# Reading a nanobody interface with a hemerythrin-domain protein

The starting design is a 123-residue nanobody that sets its three CDR loops against helices and loops of its target, a bacterial hemerythrin HHE cation binding domain-containing protein.

Starting design: EVQLVESGGGLVKPGGSLRLSCAASGRGFSLYFLAWFRQAPGKEREFVSAILYEGDTLYADSVKGRFTISRDNAKNSLYLQMNSLRAEDTAVYYCAAVLDADYLDDEEDWDYWGQGTLVTVSS

Target: MTPGPRGRGGHGLDPERRARHRHDQSVFHRLLERHDAIQRQREVLDNGIRTLTTSADPEVVALLHDHVPAMHQRLEEGFALRRWDPLYVEIFAHRQQLRMAIELLEDGVRVEETSDDLWVVRLIQAHGTAVDAFVAHGHEAAGQPSPMPGEGKD

Predicted complex (target, then binder):
Amino acid sequence: MTPGPRGRGGHGLDPERRARHRHDQSVFHRLLERHDAIQRQREVLDNGIRTLTTSADPEVVALLHDHVPAMHQRLEEGFALRRWDPLYVEIFAHRQQLRMAIELLEDGVRVEETSDDLWVVRLIQAHGTAVDAFVAHGHEAAGQPSPMPGEGKD
Amino acid sequence: EVQLVESGGGLVKPGGSLRLSCAASGRGFSLYFLAWFRQAPGKEREFVSAILYEGDTLYADSVKGRFTISRDNAKNSLYLQMNSLRAEDTAVYYCAAVLDADYLDDEEDWDYWGQGTLVTVSS
Repeated sequence: MTPGPRGRGGHGLDPERRARHRHDQSVFHRLLERHDAIQRQREVLDNGIRTLTTSADPEVVALLHDHVPAMHQRLEEGFALRRWDPLYVEIFAHRQQLRMAIELLEDGVRVEETSDDLWVVRLIQAHGTAVDAFVAHGHEAAGQPSPMPGEGKD
Repeated sequence: EVQLVESGGGLVKPGGSLRLSCAASGRGFSLYFLAWFRQAPGKEREFVSAILYEGDTLYADSVKGRFTISRDNAKNSLYLQMNSLRAEDTAVYYCAAVLDADYLDDEEDWDYWGQGTLVTVSS
């Protein structure tokens, strides 16, 4: 199909970035394992989405408070993740046109993702749907490529 | 969690073929990305091939066209068909698994490892 993600390999990734990646991956995997403890609401906006992600479990809240800002930082830096997932490849290709606002809450996190670019809005909305699937199904969903806008039902 | 056991290694002449198997135990085999790595004496472990989901495969340049990775989720098994073997293919071959990986050719992205099976290619 499309070329799968090609990791940069160990040769190009400096030790600091490698350590950050392993940490971020561990946090993401722990959230997927605890997906049953996560509540999520998603509102579709004309120019993006607004989400509220919460948990009654303080350990899950701590993971969310680590994960969501870390993903924002990686997007800002162009430090890609899920490089085998075509939706994430496309999101990172357009990262300069995506705005993310994060509010940390006592029991979760509120995020607004927006863009002035119509294609990026569609990518944001598809991303929101993919994250809904991760919360609903955990690893079972996250091990699959995410549908692009116009693929599958949105 | 998954436990991995390789088999099928042995002595083969140059130009010959071998098929390696990796049997997995544990639940959720179909959720894992799977790979083969190898380590020749005195060398670092190197990437050979990975399979992400059905049909999506990656090969190191040195084995492309000669090796074929495959998986059988019903049998919880990963395979590596090795054809046209050369002396430089001599190594301990390891299977590896992870729920997702971004740097597929970096051994540090893989969480679970087998103990290895020795392949010797020699006249």

Numbering is sequential along each chain, not by an antibody scheme. Binder Phe33, Leu52 and Tyr53 gather around target Trp84, while CDR3 reaches target His21, Gln25 and several arginines. Every structure and binding effect here, however plausible, is computed rather than measured. Each variant alters the parent, the best binder so far.

## Variant 1

How does p.Tyr103Val rate as a change to binding? Harmful, by prediction. In CDR3, Tyr103 lies against target Leu13, His21 and Arg83. With valine, no reliable binding pose emerges, probably because its short side chain cannot span that surface.

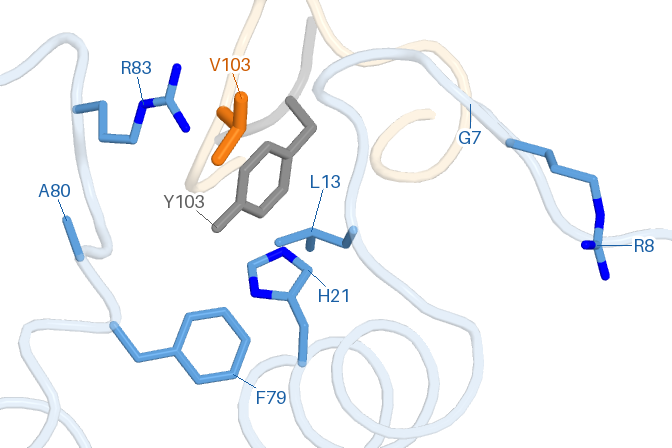
p.Tyr103Val near target Leu13, His21 and Arg83, with the old side chain gray, the new one orange and target residues blue. These views use one predicted model apiece and draw its polar contacts as dashes; the text goes by what most predictions agree on, which may be fewer bonds.

## Variant 2

What does p.Leu58Phe do to the strength of the complex? It strengthens it in the model and is carried forward. Leu58 in CDR2 has no steady partner, whereas phenylalanine reaches target Trp84, plausibly adding aromatic packing. The pose also shifts, and the backbone of binder Ala101 gains a hydrogen bond to that tryptophan.

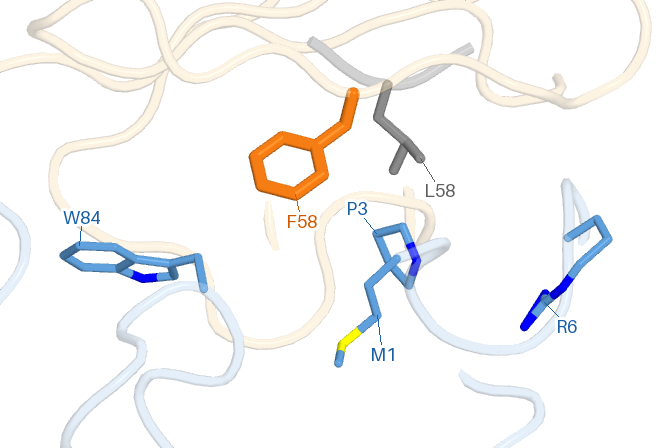
p.Leu58Phe with target Trp84.

## Variant 3

Will the target be bound less tightly after p.Asp100Tyr? No, more tightly by prediction, so this becomes the parent. Asp100 in CDR3 touches target His29 and makes a backbone hydrogen bond to Gln25. Tyrosine instead meets target Phe28 and Trp84 and hydrogen-bonds to Arg82. This aromatic patch probably suits a larger, less polar residue.

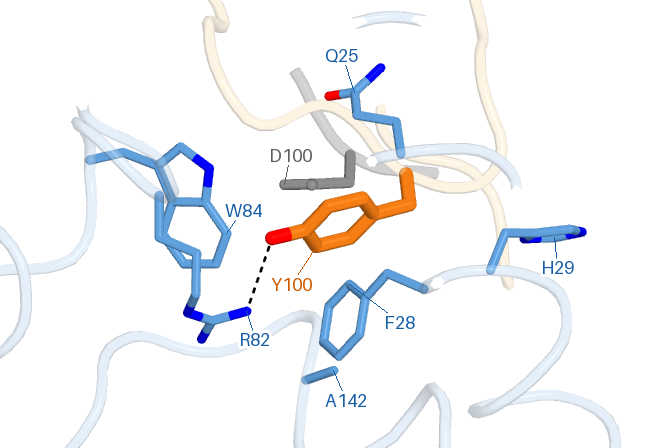
p.Asp100Tyr among target Phe28, Arg82 and Trp84.

## Variant 4

Does the p.Glu54Tyr variant bind less well than the parent? Yes, it is predicted to. Both side chains at this CDR2 position touch target Gln144, so the local contacts offer little explanation. Farther away, binder Glu108 loses its packing against target Arg18.

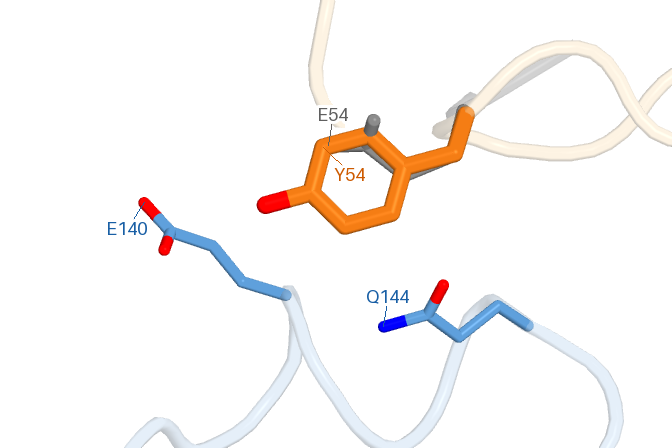
p.Glu54Tyr beside target Glu140 and Gln144.

## Variant 5

Which binds more strongly, p.Asp102Lys or the parent? The parent, by a wide computed margin. Asp102 in CDR3 nestles against target His21, Gln25 and Leu81 and hydrogen-bonds to the backbone of Arg82 and Arg83. The lysine variant cannot be placed reliably; a long, positive side chain likely fits poorly beside these arginines.

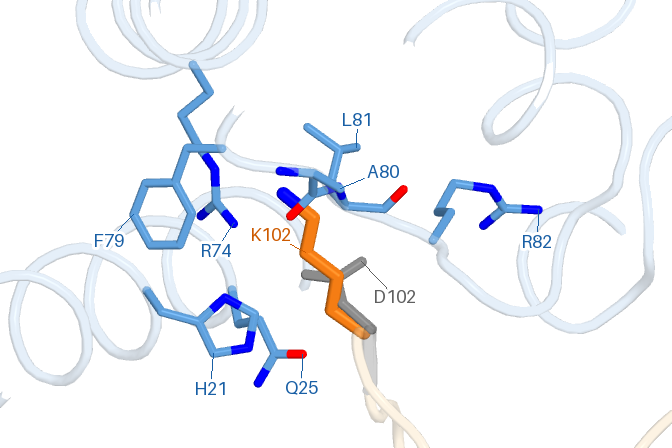
p.Asp102Lys laid onto the parent's pose, near target His21, Arg74 and Arg82.

## Variant 6

After p.Asp106Gln, does the nanobody bind more or less avidly? Less avidly, the model suggests. Asp106 in CDR3 forms a salt bridge with target Arg18. Neutral glutamine rests against target Gly10 and His11, which apparently does not compensate for the lost charge pair.

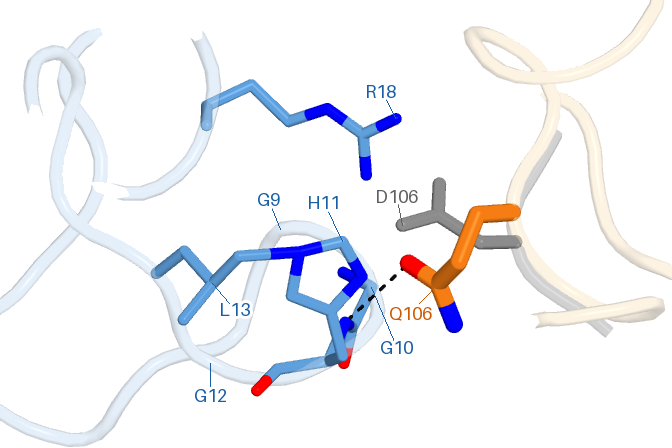
p.Asp106Gln with target Gly10, His11 and Arg18.

## Variant 7

How does p.Glu54Trp + p.Glu108Leu rate as a change to binding? Very harmful, by prediction. In the parent, Glu54 touches target Gln144, and Glu108 in CDR3 forms a salt bridge with target Arg18. The variant has no convincing pose. Losing the bridge is a plausible cause, but the substitutions cannot be judged separately.

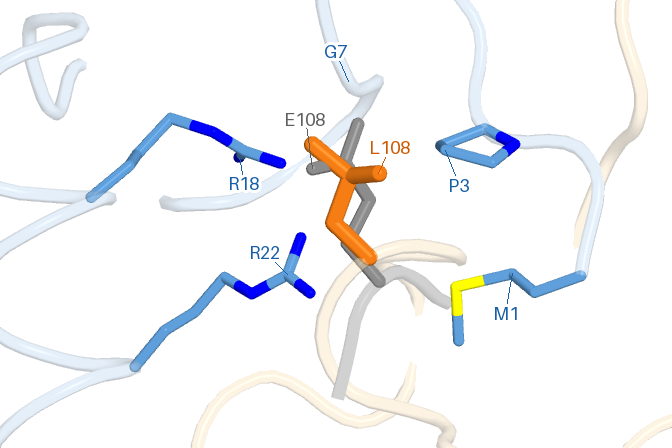
p.Glu108Leu near target Arg18 and Arg22.

## Variant 8

What does p.Leu99Asn do to the strength of the complex? Nothing notable is predicted, and the parent stays. This CDR3 position trades packing against target His29 for a hydrogen bond to it. The pose shifts, with gains and losses elsewhere that seem to cancel.

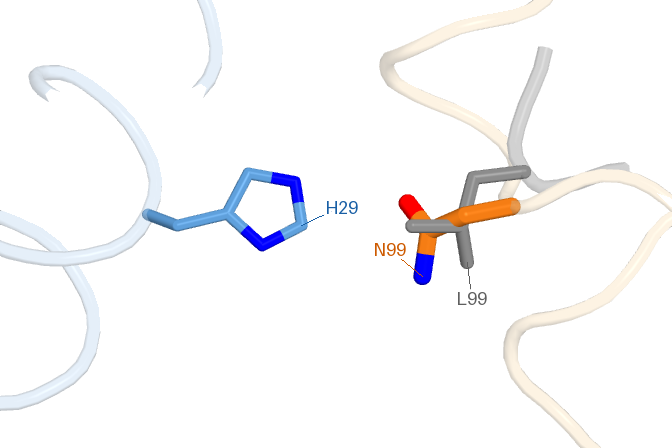
p.Leu99Asn beside target His29, with the parent laid onto the new pose.

## Variant 9

Will the target be bound less tightly after p.Asp109Glu? No, far more tightly in the model, and the substitution is kept. Asp109 in CDR3 hydrogen-bonds to target His21; glutamate reaches both His21 and Gln25. The extra methylene presumably supplies reach while preserving charge. Binder Asp102 also switches from backbone to side-chain bonding with target Gln25.

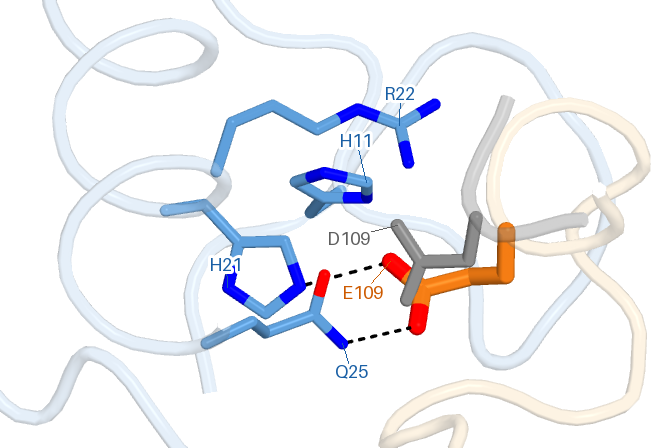
p.Asp109Glu with target His21, Arg22 and Gln25.

## Variant 10

Does p.Tyr103Ser + p.Asp106Ser bind less well than the parent? Yes, predicted binding is far weaker. Tyr103 lies against target His21, Ala80 and Arg83, hydrogen-bonding to Arg74 and the Ala80 backbone. Serine there offers only a hydrogen bond to target Arg83. Binder position 106 goes from glancing contacts to no steady ones.

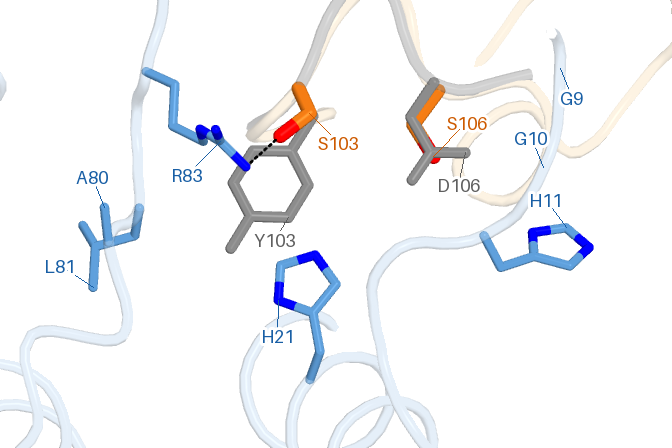
p.Tyr103Ser + p.Asp106Ser near target His11, His21, Ala80 and Arg83.

## Variant 11

Which binds more strongly, p.Glu109Arg or the parent? The parent is predicted to, by far. Glu109 hydrogen-bonds to target His21 and Gln25, whereas arginine leaves the pose uncertain. Added bulk and reversed charge near target Arg22 are likely reasons.

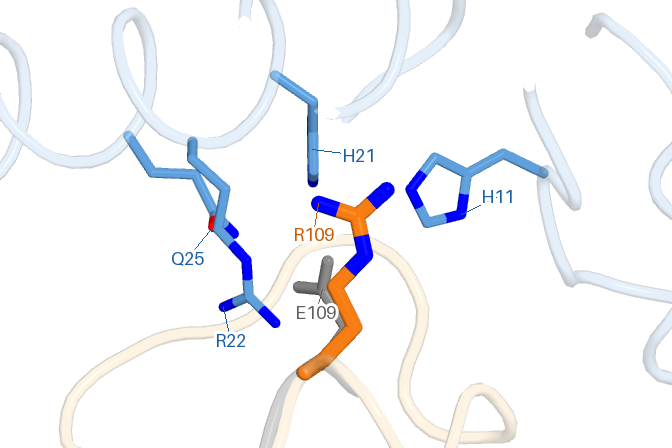
p.Glu109Arg laid onto the parent's pose, with target His21, Arg22 and Gln25.

## Variant 12

After p.Asp106Ser, is binding more or less avid? Less avid, as computed. In this parent Asp106 only grazes target Gly10, His11 and Arg18; serine brushes Gly9 and His11. As with glutamine, lost attraction to that arginine may matter. The milder drop than in variant 10 suggests that removing binder Tyr103 adds its own cost there.

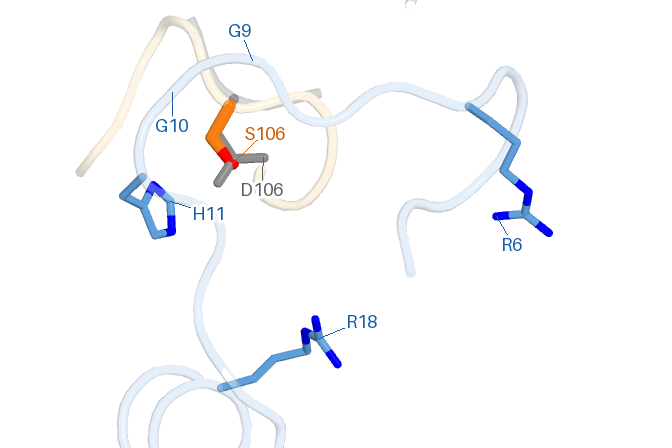
p.Asp106Ser near target Gly9, His11 and Arg18.

## Variant 13

How does p.Tyr53Pro rate as a change to binding? Neutral, by prediction, so the parent stays. Tyr53 in CDR2 leans on target Glu140, while proline just skims Gly143. The aromatic ring seems dispensable here.

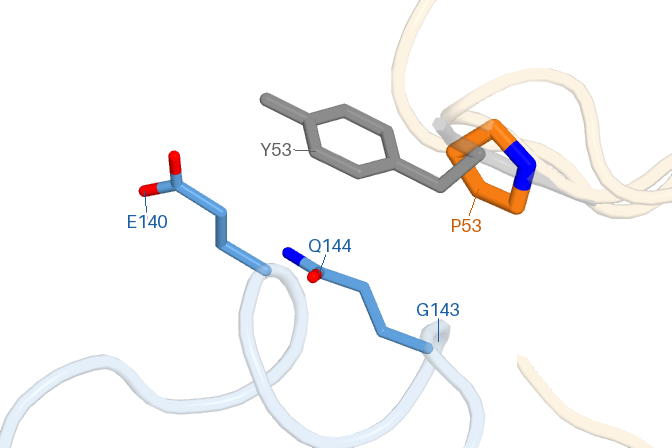
p.Tyr53Pro beside target Glu140 and Gly143.

## Variant 14

What does p.Tyr100Met do to the strength of the complex? Nothing notable in the model, and tyrosine is retained. Methionine keeps the packing against target Phe28 and Trp84 and adds Ala142, but lacks the hydrogen bond to Arg82. Hydrophobic bulk appears to be the main requirement.

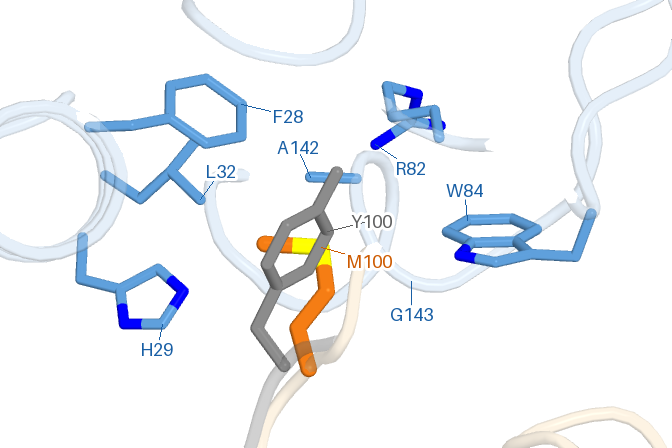
p.Tyr100Met among target Phe28, Trp84 and Ala142.

## Variant 15

Will the target be bound less tightly after p.Tyr53Gly + p.Glu54Lys? No, tighter binding is predicted, and both are carried forward. Gly53 gives up contact with target Glu140, while Lys54 forms a salt bridge to it and still touches target Gln144. Opposite charges plausibly help, and glycine may make room, but neither substitution is tested alone.

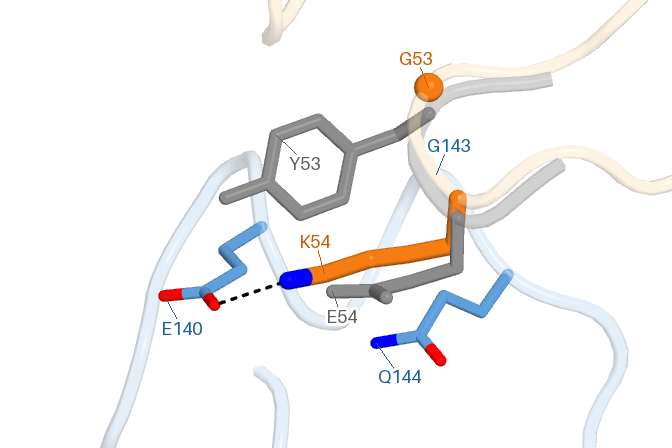
p.Tyr53Gly + p.Glu54Lys with target Glu140, Gly143 and Gln144.

## Variant 16

Does p.Phe33His + p.Gly53Lys bind less well than the parent? Yes, far less well by prediction. Phe33 in CDR1 presses against target Trp84 and Gly143, and binder Gly53 grazes the latter. The variant yields no dependable pose. Polar histidine may weaken the packing, or lysine may crowd the site; their effects are not separated.

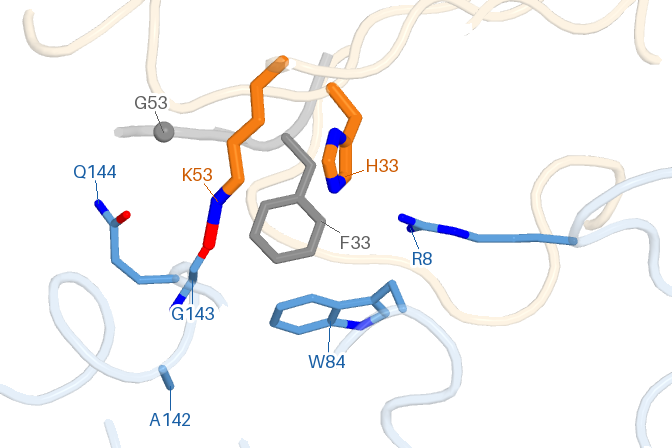
p.Phe33His + p.Gly53Lys near target Trp84 and Gly143.

## Variant 17

Which binds more strongly, p.Ala101Gly or the parent? The parent, and the computed gap is large. This CDR3 position keeps its backbone hydrogen bond to target Trp84. Although contacts appear elsewhere, binder Lys54 loses its salt bridge to target Glu140, and binder Tyr100 lets go of target Arg82. Glycine's flexibility may unsettle the loop.

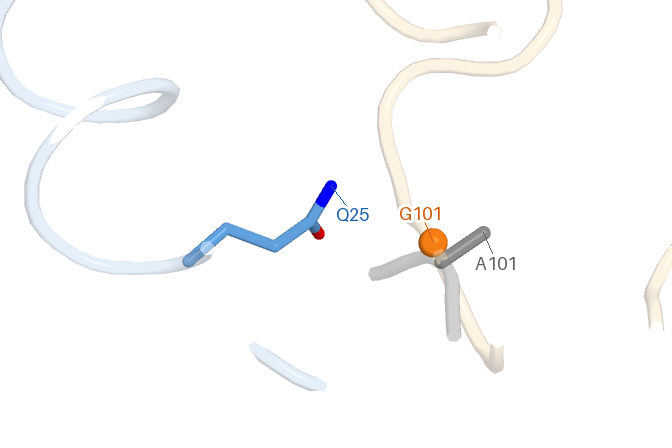
p.Ala101Gly with target Gln25.

## Variant 18

After p.Phe58Glu, does the nanobody bind more or less avidly? Less avidly, in the model. Phenylalanine sits against target Trp84, which glutamate hardly reaches. Together with the leucine comparison, this suggests that an aromatic ring suits the position.

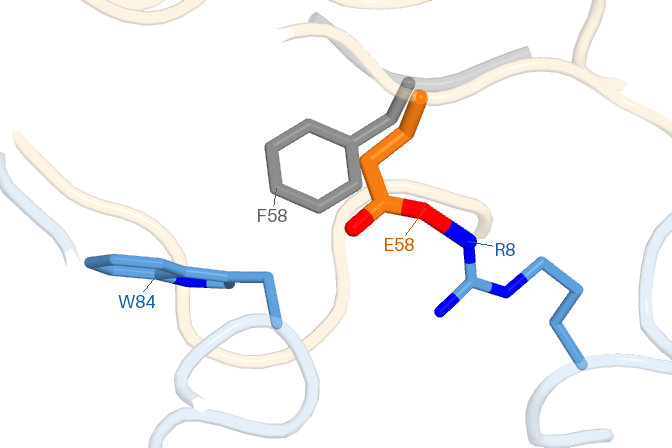
p.Phe58Glu near target Arg8 and Trp84.

## The best design and what the target wants

Variant 15 ranks highest, with predicted binding far stronger than the start. It carries p.Tyr53Gly + p.Glu54Lys + p.Leu58Phe + p.Asp100Tyr + p.Asp109Glu.

Final design: EVQLVESGGGLVKPGGSLRLSCAASGRGFSLYFLAWFRQAPGKEREFVSAILGKGDTFYADSVKGRFTISRDNAKNSLYLQMNSLRAEDTAVYYCAAVLYADYLDDEEEWDYWGQGTLVTVSS

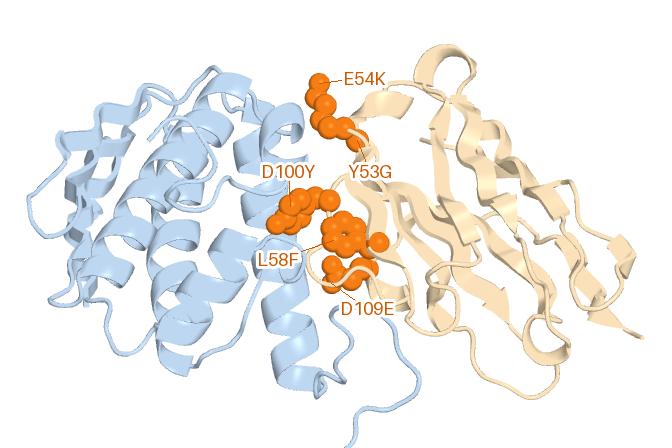
The final complex, with the target pale blue, the binder pale orange and side chains that differ from the start as orange spheres.

The predictions favor hydrophobic packing around target Trp84: phenylalanine at binder position 58 and tyrosine or methionine at 100, alongside Phe33. In CDR3 they favor retaining Ala101, Asp102 and Tyr103, with acidic residues at 106 and probably 108 facing target Arg18, and glutamate at 109 reaching target His21 and Gln25. Near target Glu140 the charge preference appears to reverse, favoring binder Lys54 paired with Gly53.

Binder positions 53 and 99 tolerate some change. The predictions argue against positive charge at 102 or 109, a small residue at 103, a neutral one at 106, glycine at 101, glutamate at 58 and tyrosine at 54.